The target is a secretion system C-terminal sorting domain-containing protein from a Poribacteria bacterium.

Target sequence: MSSETVYNYPNPFRSSQGTTFRYVANEEVEEITVQIFNLNGEPIGILRRNGDGDIKWPNPDLNFGLYVYQMEVQLGTGQTRTFQRLLQVE

The starting binder is a nanobody (VHH) of 125 residues: EVQLVESGGGLVQPGGSLRLSCAASGVTLSNGITGWFRQAPGKGREFVATHREWSDGGRTNYADSVKGRFTISRDNAGNSVYLQMNSLRAEDTAVYYCLFDPPGPPDSEEEFLYWGQGTQVTVSS

Computed backbone of the complex, before any changes:
């Protein structure tokens, strides 16, 4: 099991394979938002989920390359956590 | 606090070679994803190479346009990442940027990518 708080798997991934985003939590999660950007900072997608759990992105139709995703996690405490990670499409 | 400083750029003739360096301070590169991207004049940013370090080994990935010519490597003792660029072409002219995606420890409240300021590579006869 990964020790990372935020990741996606597979990573890298083929676009036809898709990928799944995960937040590892010990606290109650109210909402998770994943926003995806190209290297120029342009938004290319957004995914949301109420509660904790995996966020699947089947067949995102992306070209080979590097992207950035930003995960925002709204906790039941009212606190918001923000993470940026690399997303690699092969 | 955290800094990634690129060096090694310059003017070189087609067919020549350059070695770019990315020195990090305030962060340890050995446990995360490091890499290079570039931006040519009037173009968007382009992926060049990544090196991923995991406890059971590492993996490199290259853009098709640079495979066989460029090699990414990492010097953990010197906390540095390198890009060896051979057989340079005019289309390799760009500002090259280093980036680092650190693994967050458990229960991290926030995490951001680190970017260098860039080093210019010009391939011209």

Residues are numbered sequentially along each chain, not by an antibody scheme. All structures are computed, and every verdict on binding is a prediction from a modeled interface, not a measurement.

The target site combines a strand from Arg81 to Gln88, neighboring strand residues such as Leu66 and Val68, the N-terminal segment and several loops. The starting binder lays CDR3 along the target's Arg81 to Leu86, reaching Glu4 and Thr5. CDR2 meets the target's Asn11, Gln88 and Glu90, while the framework covers its Leu39 and Phe64 to Leu66.

## Candidate 1: position 107

Binding is evaluated for threonine in place of CDR3's Asp107, and the replacement is predicted to hurt. The aspartate hydrogen-bonds to target Asn26 and, through its backbone, to Thr5; threonine makes no steady contact. The binder's Pro105 and Glu109 also lose their hold, which new contacts from Pro102 and Pro106 apparently do not offset.

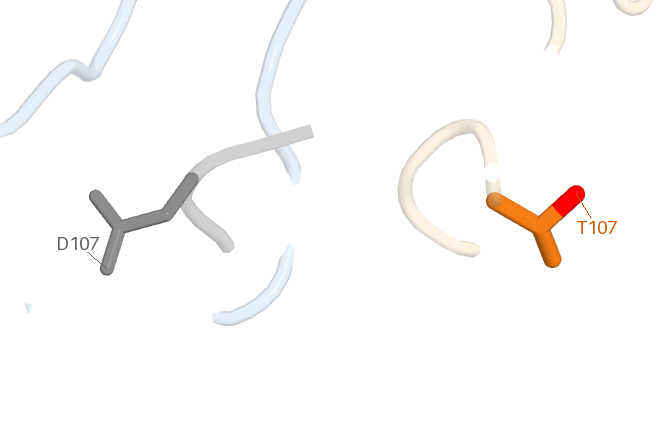
Threonine in place of Asp107, with the old binder overlaid on the new pose; close-ups show old side chains gray, new ones orange and target residues blue, though none is near enough here. In every panel, a dashed line is a polar contact in that particular model; the text goes by what most predictions agree on, which may be fewer bonds.

## Candidate 2: position 109

For aspartate in place of CDR3's Glu109, the prediction is poorer binding. Glutamate packs against target Arg81, whereas aspartate, equally charged but one carbon shorter, seems unable to reach. The backbone hydrogen bond from the binder's Pro105 to target Thr5 disappears too.

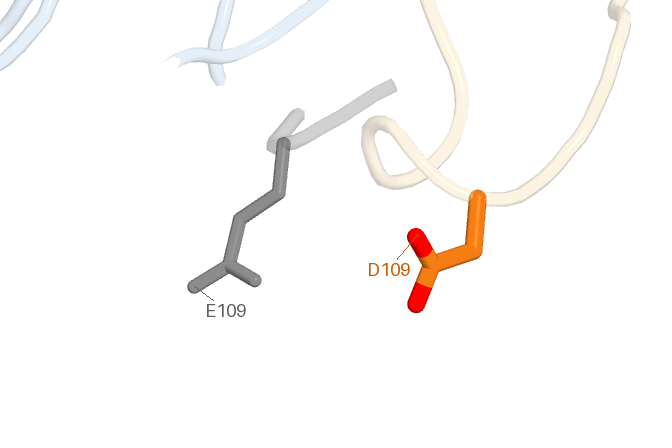
Aspartate in place of Glu109, old binder overlaid on the new pose, with no target residue near enough to draw.

## Candidate 3: positions 101, 103 and 107

With alanine in place of Asp101, serine in place of Pro103 and tryptophan in place of Asp107, modeled binding drops sharply. No reliable complex emerges. Asp101 ordinarily forms a salt bridge with target Arg85 and a hydrogen bond to the Leu86 backbone, neither possible for alanine's side chain. That is a plausible cause, but Pro103, which rests on target Glu4, and Asp107 change as well.

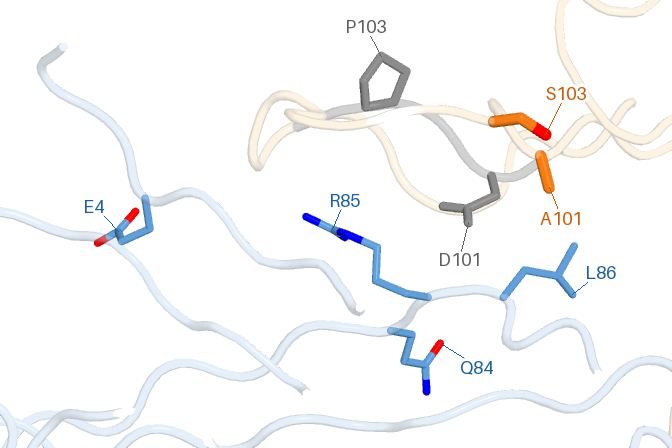
Alanine in place of Asp101 and serine in place of Pro103, with target Glu4, Arg85 and Leu86.

## Candidate 4: positions 52, 109 and 110

Predicted binding with isoleucine in place of CDR2's Arg52 and serines in place of Glu109 and Glu110 is worse than that of the best design so far. Isoleucine trades a hydrogen bond to the target's Asn11 backbone for packing on Pro12 and Gln88. The serines only graze the target, and the binder's Glu111 loses its backbone pairing with target Thr82 and Gln84, so a loosened CDR3 may be responsible.

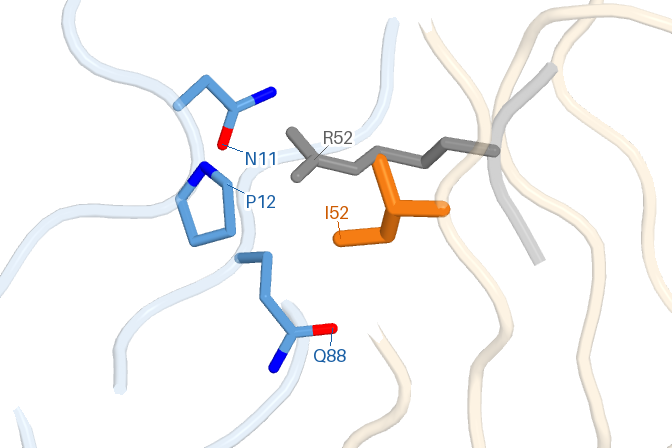
Isoleucine in place of Arg52, with target Asn11, Pro12 and Gln88.

## Candidate 5: positions 107 and 108

With phenylalanine in place of Asp107 and glutamine in place of Ser108, the binder may well bind less avidly, according to the model. Phenylalanine gives up the aspartate's hydrogen bonds and merely brushes target Phe83, while glutamine scarcely reaches Arg81. The binder's Leu99 also leaves target Leu86. The added bulk seems to find nothing to fill.

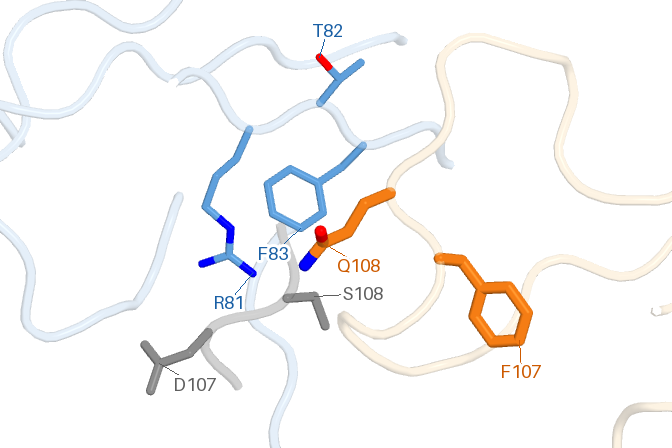
Phenylalanine in place of Asp107 and glutamine in place of Ser108, old binder overlaid on the new pose, with target Arg81 to Phe83.

## Candidate 6: positions 99, 104 and 113

The modeling suggests that phenylalanine in place of Leu99, alanine in place of Gly104 and glutamate in place of Leu113 greatly loosen binding. No trustworthy pose is found. Both CDR3 leucines normally pack on target Leu86, and Leu113 also covers Val68, Gln84 and Arg85. Burying a carboxylate there would be costly, although crowding by the other replacements could contribute.

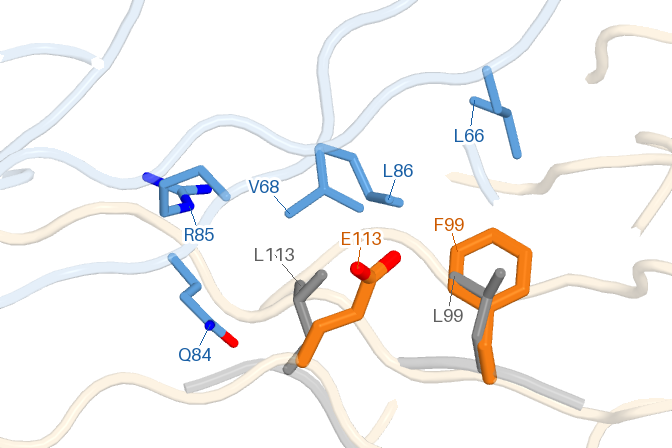
Glutamate in place of Leu113 and phenylalanine in place of Leu99, laid onto the earlier pose, with target Val68 and Gln84 to Leu86.

## Candidate 7: positions 102 and 110

Threonine in place of Pro102, together with arginine in place of Glu110, is predicted to help binding. Position 102 hardly touches target Arg85 either way. Arginine, however, turns a marginal position into one that packs on target Glu4 and Phe83 and forms a salt bridge with Glu4. This probably outweighs the like charge of nearby target Arg81 and the contacts lost by the binder's Pro105, Glu109 and Glu111. Both replacements are carried forward.

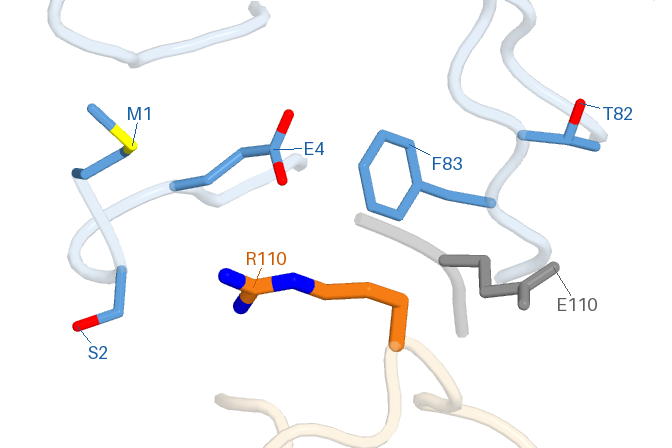
Arginine in place of Glu110, with target Glu4, Thr82 and Phe83.

## Candidate 8: position 33

For methionine in place of CDR1's Ile33, the prediction is improved binding. Isoleucine by now only grazes target Leu86 and Gln88, whereas methionine packs on both, presumably because its longer, flexible chain spans the gap. In the framework, Asn61 gains contact with target Gln88 and Trp115 loses Val68. Methionine is retained.

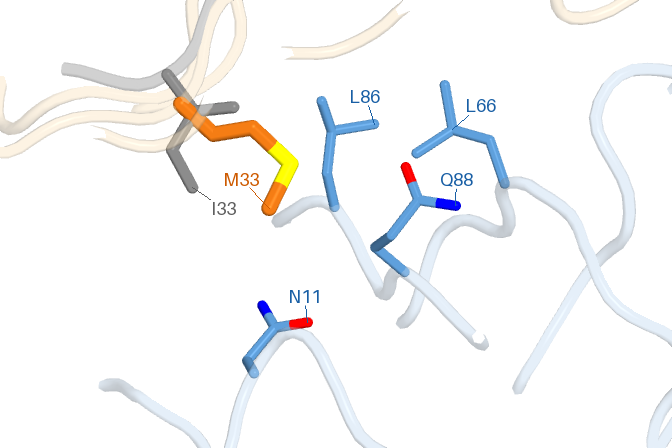
Methionine in place of Ile33, with target Leu66, Leu86 and Gln88.

## Candidate 9: positions 52 and 107

With alanine in place of Arg52 and threonine in place of Asp107, modeled binding rises. Alanine packs on target Pro12, as arginine now does, and the binder's Trp54 gains a hydrogen bond to the target's Asn11 backbone, perhaps using the vacated space. Asp107 no longer has steady contacts to lose, which may explain why threonine is tolerated here, unlike in the first candidate. Both replacements stay.

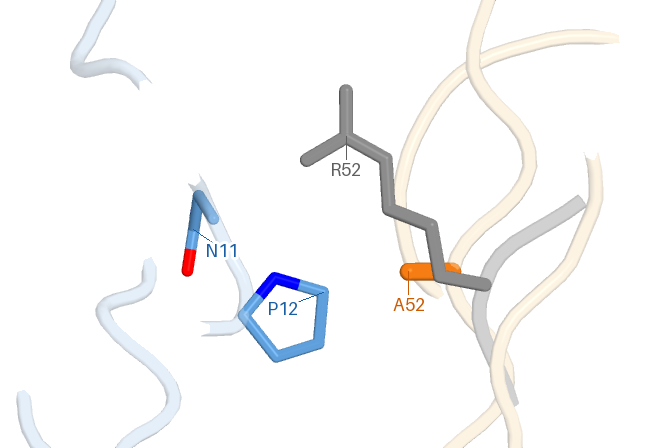
Alanine in place of Arg52, with target Asn11 and Pro12.

## Candidate 10: positions 54 and 112

Predicted binding with tyrosine in place of Trp54 and leucine in place of CDR3's Phe112 falls below that of the best design so far. Tyrosine lacks the indole NH and loses the hydrogen bond to target Asn11. Leucine keeps the packing on target Arg85 and adds Phe83, but the binder's Arg110 parts from target Glu4 and Arg81. Either loss could matter.

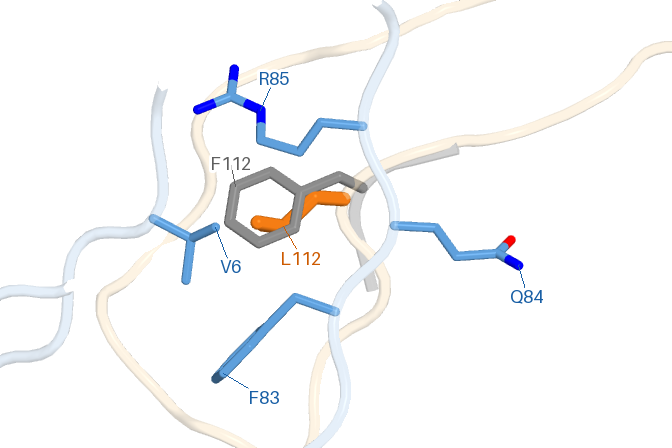
Leucine in place of Phe112, with target Val6, Phe83 and Arg85.

## Candidate 11: positions 54, 55 and 112

With tyrosine in place of Trp54, glycine in place of Ser55 and leucine in place of Phe112, the binder is expected to bind less avidly. Position 55 has no steady contact before or after. The links to target Asn11, Glu4 and Arg81 are lost again, so any flexibility glycine gives CDR2 does not appear to rescue them.

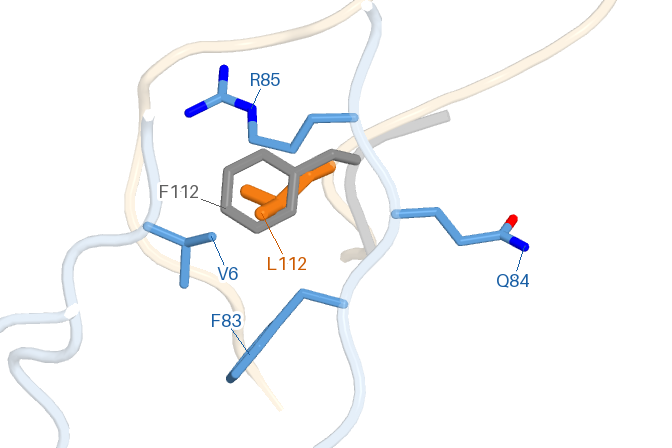
Leucine in place of Phe112, with target Val6 and Phe83 to Arg85.

## Candidate 12: positions 110 and 112

The modeled complex suggests that glutamate in place of Arg110, with leucine in place of Phe112, loosens binding. Leucine still packs on target Arg85, but glutamate forfeits the salt bridge to Glu4 and the packing on Arg81 and Phe83. Arginine's reach and charge appear to suit this spot better, though the replacement is not isolated.

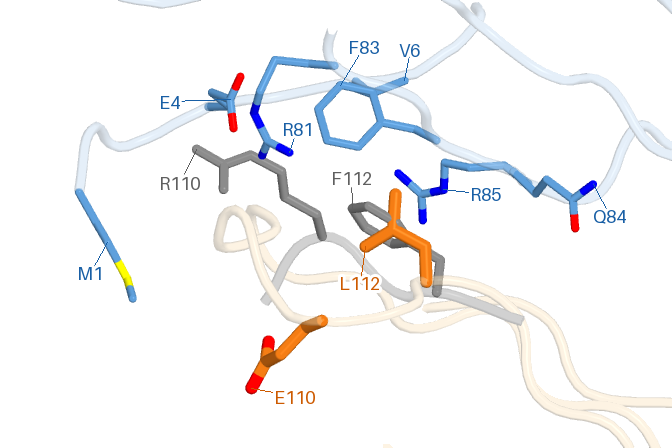
Glutamate in place of Arg110 and leucine in place of Phe112, with target Glu4, Arg81, Phe83 and Arg85.

## Candidate 13: positions 33, 59 and 112

Glutamate in place of Met33, phenylalanine in place of CDR2's Arg59 and isoleucine in place of Phe112 are predicted to hurt binding severely. The binder finds no dependable placement. Glutamate would bring charge against target Leu86, and phenylalanine cannot reproduce arginine's salt bridge to Glu90. Both are plausible liabilities, but neither can be separated from the other or from the isoleucine.

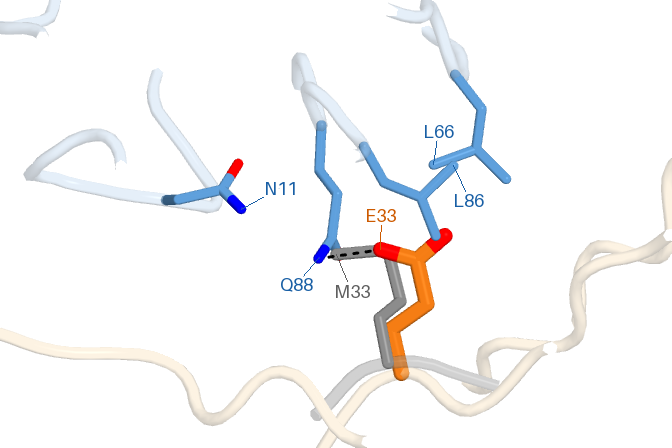
Glutamate in place of Met33, with target Leu66, Leu86 and Gln88.

## Candidate 14: positions 104, 105 and 112

For proline in place of Gly104, valine in place of Pro105 and leucine in place of Phe112, the prediction is improved binding. Previously 104 and 105 had no steady contact; now proline packs on target Tyr7, valine brushes Glu4 and Thr5, and leucine covers Phe83 and Arg85. The backbones of the binder's Thr102 and Pro103 also hydrogen-bond to target Arg85. Leucine has accompanied poorer candidates, so a reshaped loop is the likelier explanation. All three are kept.

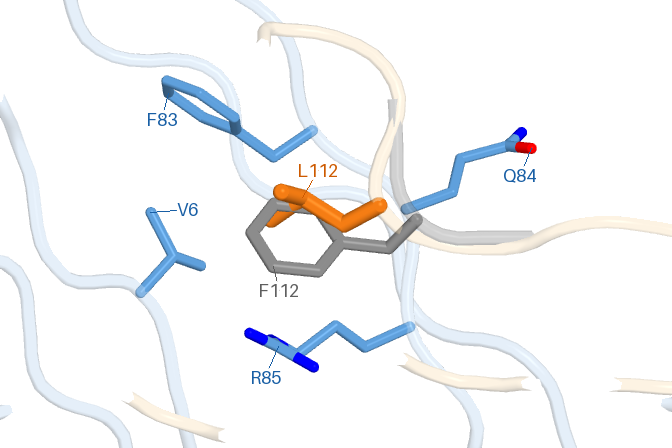
Leucine in place of Phe112, with target Val6, Phe83, Gln84 and Arg85.

## Candidate 15: positions 99, 102 and 107

With threonine in place of Leu99, valine in place of Thr102 and aspartate in place of Thr107, modeled binding drops. The smaller residue at 99 scarcely reaches target Leu86. Backbone hydrogen bonds vanish from 102 and 103 to target Arg85 and from 107 to Glu4, and the binder's Pro104 leaves target Tyr7. Such scattered losses suggest a shifted loop.

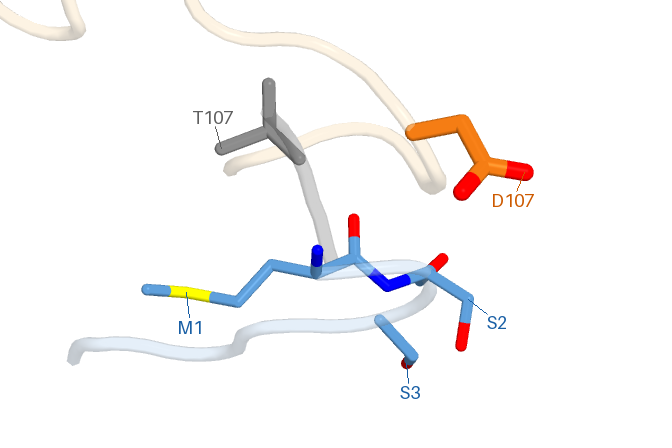
Aspartate in place of Thr107, old binder overlaid on the new pose, with target Met1 to Ser3.

## Candidate 16: position 101

Predicted binding with tyrosine in place of Asp101 is far worse than that of the best design so far. This replacement alone leaves no credible complex. A bulky, neutral ring cannot supply the salt bridge to target Arg85 and probably fits poorly against the Leu86 backbone, suggesting that the small carboxylate anchors CDR3.

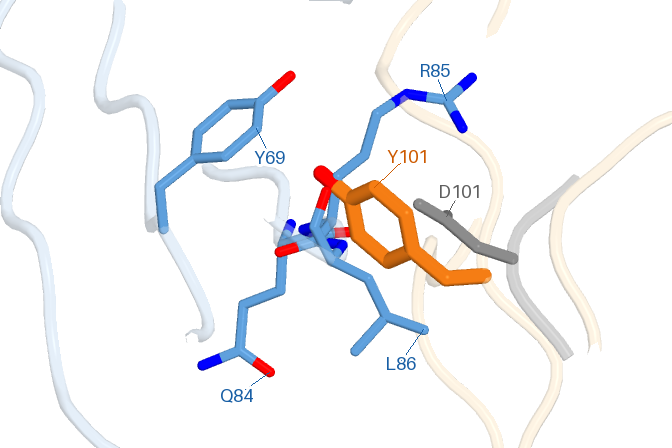
Tyrosine in place of Asp101, laid onto the earlier pose, with target Tyr69 and Gln84 to Leu86.

## Candidate 17: positions 101, 102 and 104

With leucine in place of Asp101, valine in place of Thr102 and lysine in place of Pro104, the binder is expected to bind far less avidly. Again no pose is reliable. Leucine is near aspartate in size but nonpolar, consistent with target Arg85 needing a charged partner, although the contacts of 102 with Arg85 and 104 with Tyr7 are also at stake.

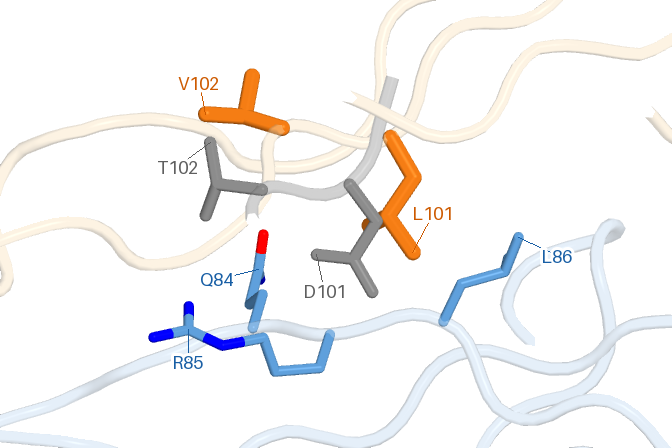
Leucine in place of Asp101 and valine in place of Thr102, with target Gln84 to Leu86.

## Candidate 18: position 105

The modeled complex suggests that alanine in place of Val105 leaves binding essentially unchanged. Both residues only skim target Glu4 and Thr5, so valine's extra carbons seem to contribute little. The best design so far keeps its valine.

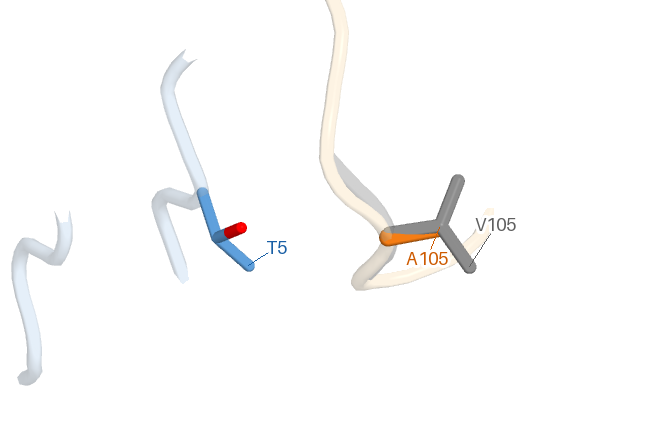
Alanine in place of Val105, with target Thr5.

## Candidate 19: positions 59 and 107

Lysine in place of Arg59, with tyrosine in place of Thr107, is predicted to hurt binding. Lysine preserves the packing on target Pro12 and the salt bridge to Glu90, and tyrosine keeps the backbone bond to Glu4, so these contacts do not explain the result. The cost may lie elsewhere, as the binder's Asn61 stops packing on target Glu90 and Arg110 on Arg81 and Phe83.

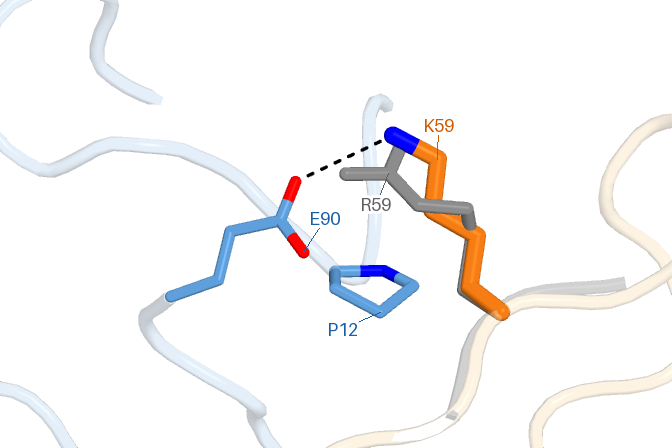
Lysine in place of Arg59, with target Pro12 and Glu90.

## What the predictions favor

Candidate 14 is the best design overall, with a confidently modeled interface and predicted binding far better than at the start. It carries the replacements Met33, Ala52, Thr102, Pro104, Val105, Thr107, Arg110 and Leu112.

Final sequence: EVQLVESGGGLVQPGGSLRLSCAASGVTLSNGMTGWFRQAPGKGREFVATHAEWSDGGRTNYADSVKGRFTISRDNAGNSVYLQMNSLRAEDTAVYYCLFDTPPVPTSERELLYWGQGTQVTVSS

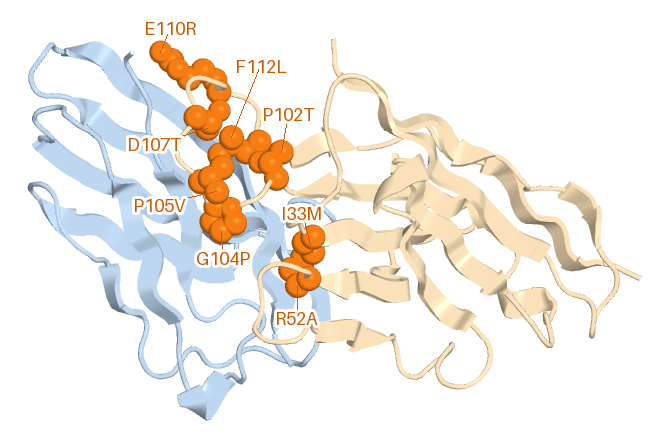
The final complex, target pale blue and binder pale orange, with side chains that differ from the start as orange spheres.

The predictions favor an aspartate at binder position 101, facing target Arg85 and the Leu86 backbone, with hydrophobic side chains around it: methionine at 33 and leucines at 99 and 113, all on Leu86. Of these, only 101 and 33 are tested alone. The framework's Arg45, Phe47 and Trp115 also hold the target, but are never varied.

At the edges, the favored combinations have a small residue at 52 beside Trp54, which bonds to target Asn11, and arginine at 59 against Glu90. In CDR3 they place proline at 104 on target Tyr7, leucine at 112 on Phe83 and Arg85, and arginine at 110 on Arg81 and Phe83; its earlier salt bridge to Glu4 is not among the final contacts. Position 105 accepts valine or alanine, and the preference at 107 depends on the surrounding loop.

Above all, the predictions argue against replacing Asp101. With less certainty, they also disfavor acidic residues at 33 and 113, aromatic bulk at 107, and changes that pull the CDR3 backbone away from target Arg85.